# Minibinder design against a putative sugar isomerase from Enterobacterales

Target sequence: MKTGASSVRFYPRYEGNLRDVLSIIANDIAYVRETYQDSGLTFTIEQHEDLKSHELVSLVKESEMESLSLLFDFANMINANEHPIDALKTMAPHITQVHIKDALIVKEEGGLGHKACISGQGDMPFKALLTHLICLGDDEPQVTAYGLEEEVDYYAPAFRFEDEDDNPWIPYRQMSETPLPENHLLDARLRKEKEDAINQINHVRNVLQQIKQEATIF

Starting binder: MSRERLADRVDELFTGRRTHLIAENRDHFSAEPLGDEPIEVSIDPVEVEHEGRPIRFEVVVREER

Co-folded model of the target and the binder:
Amino acid sequence: MKTGASSVRFYPRYEGNLRDVLSIIANDIAYVRETYQDSGLTFTIEQHEDLKSHELVSLVKESEMESLSLLFDFANMINANEHPIDALKTMAPHITQVHIKDALIVKEEGGLGHKACISGQGDMPFKALLTHLICLGDDEPQVTAYGLEEEVDYYAPAFRFEDEDDNPWIPYRQMSETPLPENHLLDARLRKEKEDAINQINHVRNVLQQIKQEATIF
Amino acid sequence: MSRERLADRVDELFTGRRTHLIAENRDHFSAEPLGDEPIEVSIDPVEVEHEGRPIRFEVVVREER
């Protein structure tokens, strides 16, 4: 048994006008490429709330870094004012990792936020998303890893808006950790996280079984 | 994509080899997500300073058999 190849998730968090934010990220990617090109590591940029799918694709394509690809999250495009299937199709050539989660879409002034919810009870189109993602690639699957991510009490606001100009201000994005409750509530929170994760596993199994049944029978 | 190839890819996911659990604020637990062949994954946060600012990574190590 050996520890295998590592992947590295790149998680940019910058505040400023979109063009400046993208320029800083591109500079970070160039540094990573030059510093780690011989490391044997693979890298992803996570789709995370404040950047649109086509902006992420441009970052990857313009990076000239073959080991760089995208991590697709089931709900994070909502906060960038995108539909899950549309964002998937835009990012599709570059997706190698996936985070599976459900969420409730929250309407906000000019944009959309999302709240974590129990998988199967939210607004994310699991069957359509999974079917598309599994189909990516030719002889071999393009997606190499699916992370099952269950969040409790997570909320993210809108970051991108219907009427923004072509160089909007990108607000600072908080660290994406779910806040812990007061100590007297911590045990209940940890129990809920475990129960919700088990529910997610079962929900994903059920959706995968439906996909397989439709593929093999009809 | 053919229906047969899609079904084969679903079967691979049921092995568990392409899946893992993510738990950022909780104790580790060993529940197998989707199959009989679990892969252990460790996630180690790392920062590298570049031009006076941190570049943040999460190193994901997958053990293979």

All structures and binding effects here are predictions from modelled interfaces, not measurements.

## Step 1

When Leu13 to Ala and Glu24 to Leu go into the binder, predicted affinity falls. No reliable pose emerges. In the parent, helix residue Leu13 rests against the target's Ile134, Tyr146 and Leu208, a hydrophobic patch that alanine probably underfills. That may outweigh removing Glu24's charge from beside the target's Glu149. Both swaps are dropped.

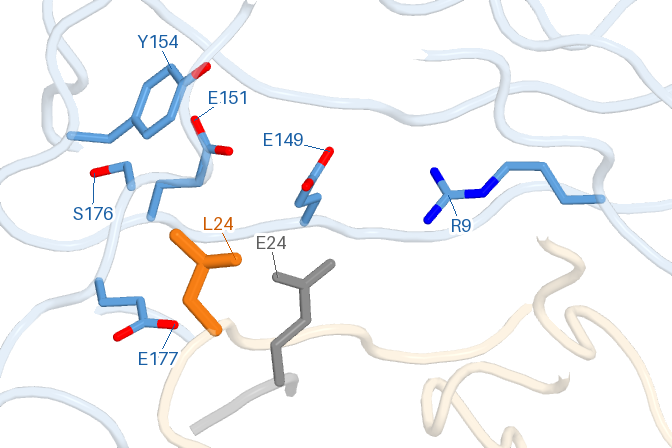
Glu24 to Leu near the target's Arg9, Glu149 and Glu151, with the old side chain gray, the new one orange and target residues blue. These views use one predicted model apiece and draw its polar contacts as dashes; a bond that most other predictions lack is treated as absent in the text.

## Step 2

Arg9 to Glu, Glu51 to Leu and Glu58 to Met: a worse predicted binder, with no dependable pose. The parent's Arg9 hydrogen-bonds to the target backbone at Ile134, Leu136, Asp138 and Glu140, an acidic stretch likely to repel glutamate. The other swaps remove a hydrogen bond to the target's Asn27 and a salt bridge to the target's own Arg9. Any of these could matter, and none is kept.

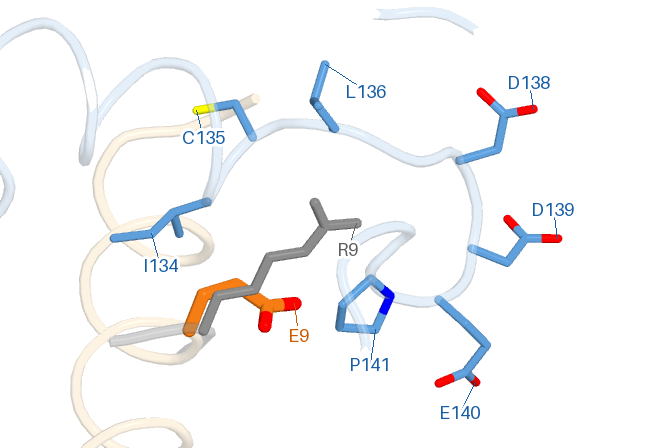
Arg9 to Glu beside target residues Ile134 to Leu136 and Asp138 to Pro141.

## Step 3

Computed for Val10 to Gln: weaker binding to the target. Val10, on the binder's helix, lies against the target's Leu208 and Lys212. The variant cannot be placed with confidence, but this lone swap suggests that a compact nonpolar side chain fits better than a longer polar one. Valine stays.

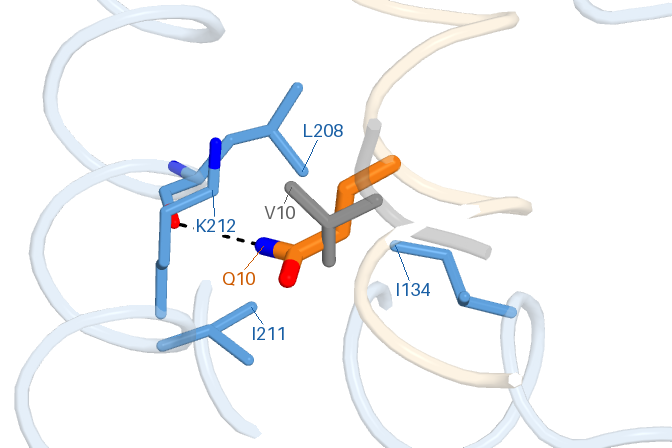
Val10 to Gln among the target's Ile134, Leu208, Ile211 and Lys212.

## Step 4

Once Ile55 to Leu and Glu63 to Arg are made, the predicted interaction is strengthened. On the binder's last strand, Leu55 keeps isoleucine's contacts with the target's Asp28 and Tyr31 but loses Phe10. Position 63 only grazes the target's N-terminus, before and after. These contacts do not explain the gain. Both swaps enter the parent.

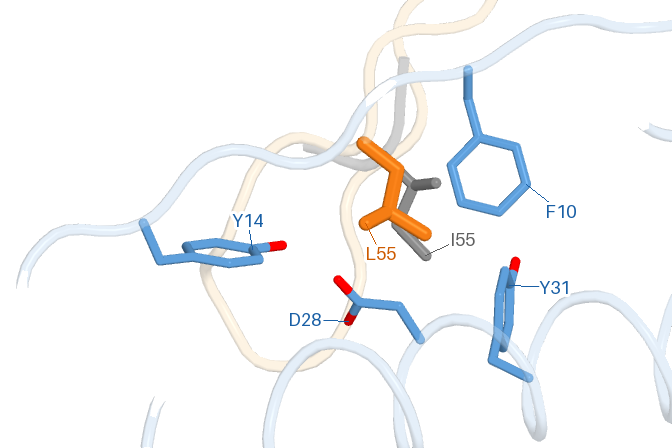
Ile55 to Leu near the target's Phe10, Tyr14, Asp28 and Tyr31.

## Step 5

With Leu34 to Ile and Arg53 to Lys, predicted affinity falls sharply, and no trustworthy pose remains. The parent's loop residue Leu34 meets the target's Val204 and Arg205, while Arg53 lies against the target's Tyr14 and Ile24 and salt-bridges Asp28. Isoleucine branches closer to the backbone and lysine lacks arginine's flat head, so either might spoil a close fit. Neither is kept.

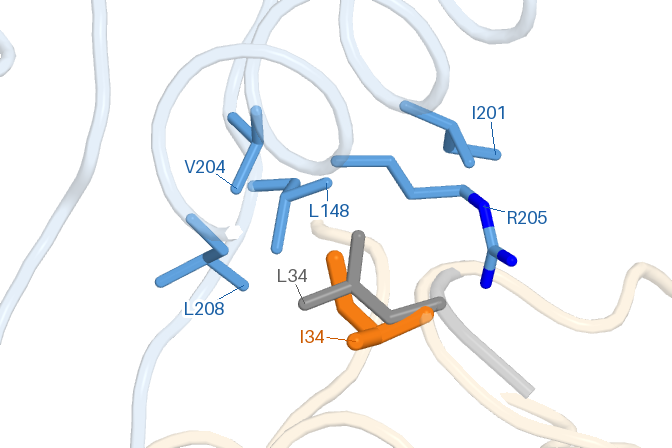
Leu34 to Ile near the target's Ile201, Val204 and Arg205.

## Step 6

Val59 to Ala: a better predicted binder. Either side chain merely brushes the target's Ser7 and Val8. Elsewhere, the binder's Arg18 gives up a backbone hydrogen bond to the target's Tyr146 and gains a salt bridge to Glu140, so the benefit may be indirect. Ala59 carries forward.

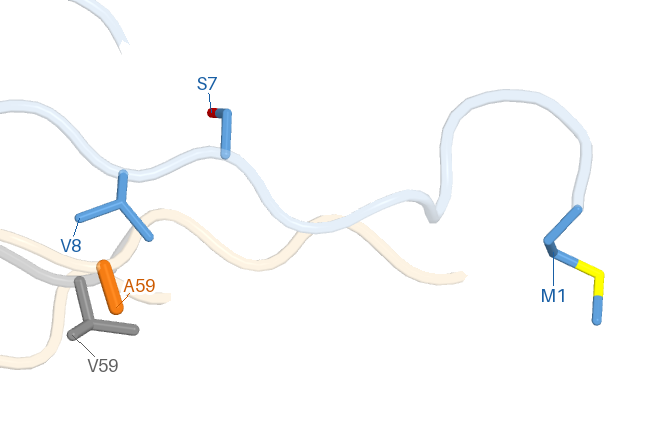
Val59 to Ala beside the target's Met1, Ser7 and Val8.

## Step 7

Computed for Asn25 to Leu: much weaker binding. Asparagine, on the binder's first strand, has no lasting target contact, whereas leucine reaches the target's Arg189, Leu190 and Glu193. Meanwhile the binder's Arg18 reverts to its Tyr146 backbone bond and loses the Glu140 salt bridge. The new contact may come at a cost elsewhere, though the size of the drop is unexplained. The parent stands.

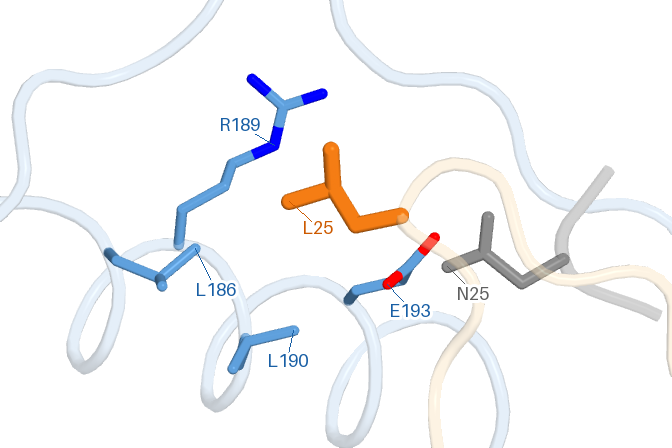
Asn25 to Leu near the target's Arg189, Leu190 and Glu193, with the old binder laid onto the new pose.

## Step 8

Once Thr19 to Ile, Ile43 to Glu and His50 to Ile are made, the predicted interaction is severely undermined. No credible pose is found. The parent's Thr19 touches the target's Pro141 and Thr144, and His50 touches the target's Asn27 and Tyr31. Both lose their polar groups, while Ile43, hardly at the interface, gains a charge that could disturb the binder's sheet. The causes cannot be separated, and all are dropped.

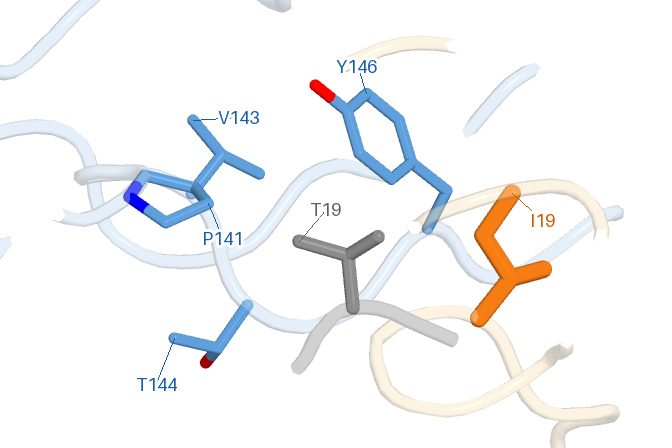
Thr19 to Ile near the target's Pro141, Val143 and Thr144, with the variant laid onto the earlier pose.

## Step 9

When Thr19 to Ser and Glu37 to Arg go in, predicted affinity holds about level. Ser19 stays against the target's Thr144 and exchanges the Pro141 contact for a hydrogen bond to the Val143 backbone, plausibly an even trade. Loop position 37 stays clear of the target with either charge. The parent is unchanged.

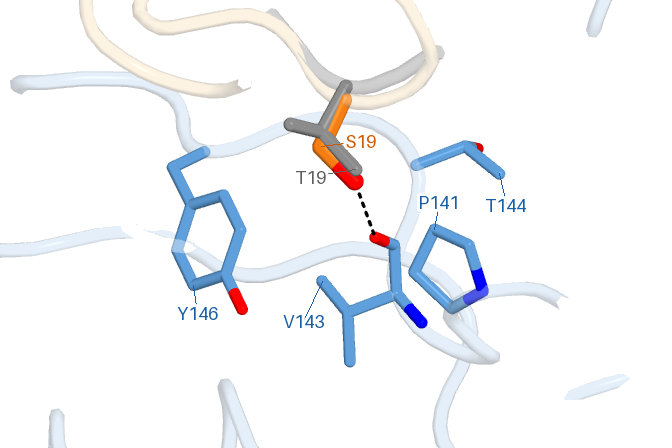
Thr19 to Ser beside the target's Pro141, Val143, Thr144 and Tyr146.

## Step 10

Ala7 to Val, Arg26 to Ser and Val60 to Pro: a far worse predicted binder. Val7 gains contact with the target's Lys212, but Ser26 forfeits arginine's salt bridges to the target's Glu46 and Glu149 and its hydrogen bond to Tyr11. Pro60, lacking a backbone NH, loses valine's strand pairing with the target's Ser7. Either loss could account for the drop. None is kept.

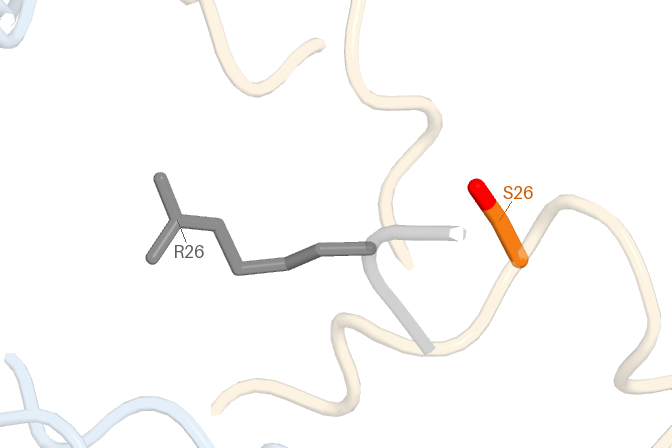
Arg26 to Ser, with the old binder laid onto the new pose and no target residue close enough to draw.

## Step 11

Computed for Thr19 to Ser, Arg56 to His and Ala59 to Val: tighter binding. Ser19 again bonds to the target's Val143 backbone, while positions 56 and 59 only skim the target's N-terminal strand. Histidine may help by removing positive charge near the target's Arg9, but no swap is isolated. The return of valine shows that step 6's alanine is not essential. All carry forward.

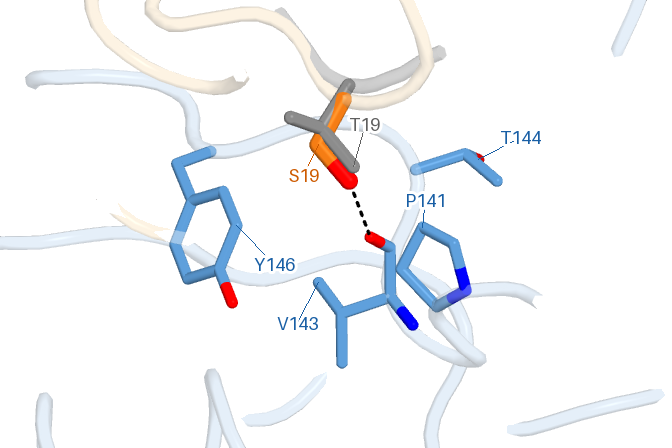
Thr19 to Ser near the target's Pro141, Val143 and Thr144.

## Step 12

Once Asp11 to Val and Leu34 to Phe are made, the predicted interaction is greatly weakened. Val11 loses aspartate's salt bridge to the target's Lys212. Phe34 extends leucine's contact with the target's Ile201 to Leu148, Val204 and Arg205, but the backbone hydrogen bond to Arg205 disappears. Lost charge pairing or crowding by the ring could be responsible. Both are dropped.

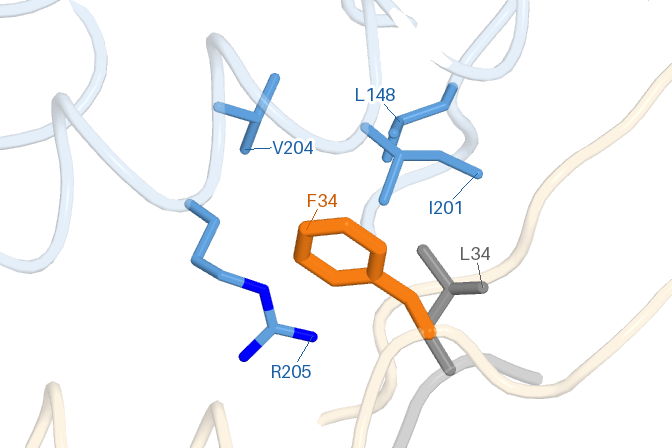
Leu34 to Phe among the target's Leu148, Ile201, Val204 and Arg205.

## Step 13

With Asn25 to Leu and Phe29 to Gly, predicted affinity rises. Leu25 now rests against the target's Glu193 alone, and the binder's Arg26 gains a salt bridge to Glu151 and a backbone hydrogen bond to Glu193. Position 29 makes no stable contact before or after. Given step 7, leucine's effect appears to depend on context: glycine may let the loop settle differently, though the parent has also changed. Both swaps are kept.

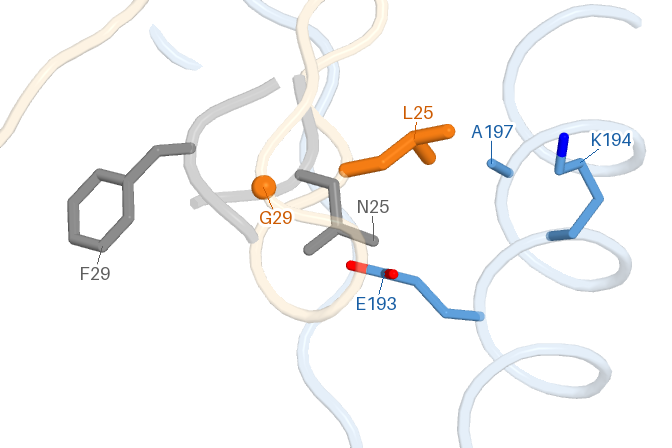
Asn25 to Leu and Phe29 to Gly near the target's Glu193, Lys194 and Ala197.

## Step 14

Phe14 to Gln and His28 to Ala: essentially no change in predicted binding. Gln14 still touches the target's Leu208 and hydrogen-bonds to Arg205, perhaps compensating for the lost ring. Ala28 sheds histidine's side-chain contacts with the target's Leu190, Glu193 and Lys194 but retains the backbone bond to Glu193, which may matter more. The parent stands.

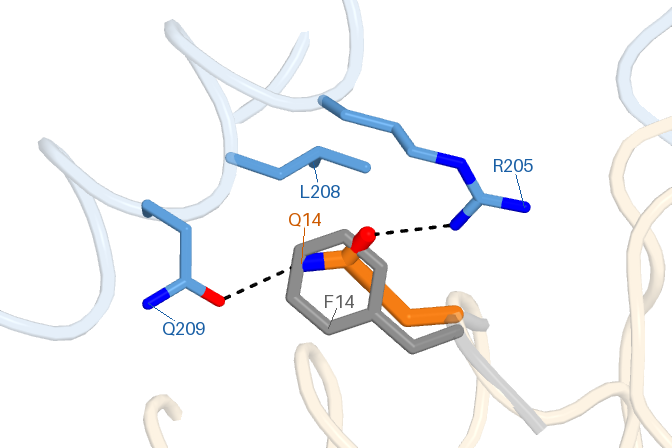
Phe14 to Gln beside the target's Arg205, Leu208 and Gln209.

## Step 15

Computed for Ala7 to Gly and Arg26 to Lys: roughly unaltered binding. Position 7 remains at the fringe of the target's last helix. Lys26 keeps the backbone bond to the target's Glu193 and salt-bridges Glu177 instead of Glu151, suggesting that either cation suits this acidic area. Neither swap is adopted.

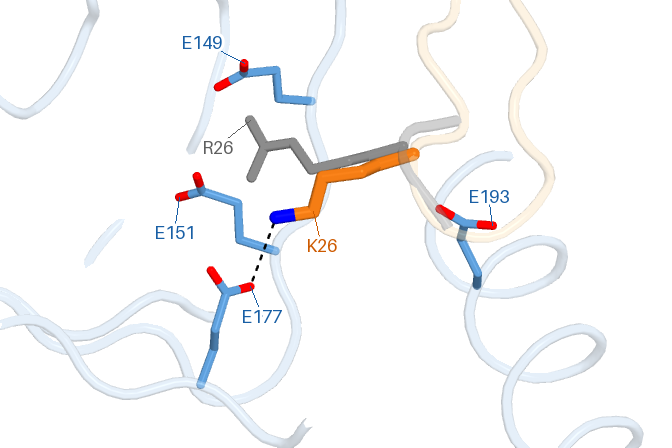
Arg26 to Lys near the target's Glu149, Glu151, Glu177 and Glu193.

## The resulting design

The step 13 design is best overall, with far better predicted binding than the start and a confidently modelled interface. It carries Ser19, Leu25, Gly29, Leu55, His56 and Arg63.

Final binder: MSRERLADRVDELFTGRRSHLIAELRDHGSAEPLGDEPIEVSIDPVEVEHEGRPLHFEVVVRRER

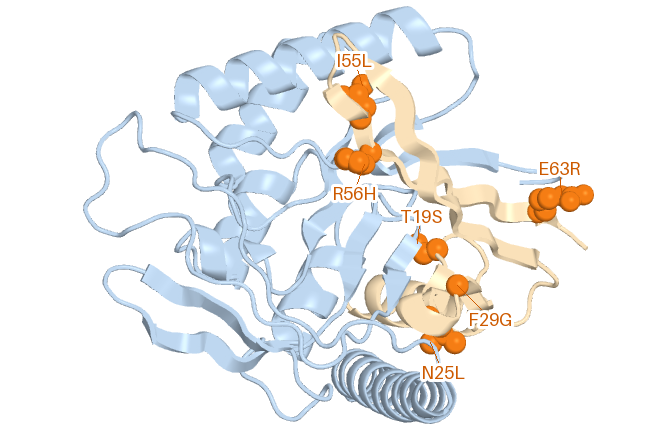
The final complex, with the target pale blue, the binder pale orange and side chains that differ from the start as orange spheres.

## What the predictions favor

The models favor nonpolar side chains at binder positions 6, 10 and 13, covering the target's Ile134, Leu208 and Ile211. They also retain Leu34 against the target's Ile201, and Leu55 and Phe57 around the target's Phe10, Tyr31 and Val32. Binder residues 20 to 24 pair their backbone with the target's 144 to 148, and binder residues 56 to 62 with the target's 5 to 11.

Complementary charges surround these contacts. The binder's Arg9 and Arg18 face the target's acidic 138 to 140 loop, and Arg or Lys at 26 faces target glutamates. Its Asp11, Arg53 and Glu58 pair with the target's Lys212, Asp28 and Arg9, respectively. Serine suits binder position 19, while 7, 14, 28 and 37 appear tolerant.

The predictions argue against glutamine at binder position 10 and against adding Leu25 without its accompanying changes. With less certainty, because the swaps came in groups, they discourage shrinking Leu13, reshaping Leu34, removing the paired charges or putting proline in a pairing strand.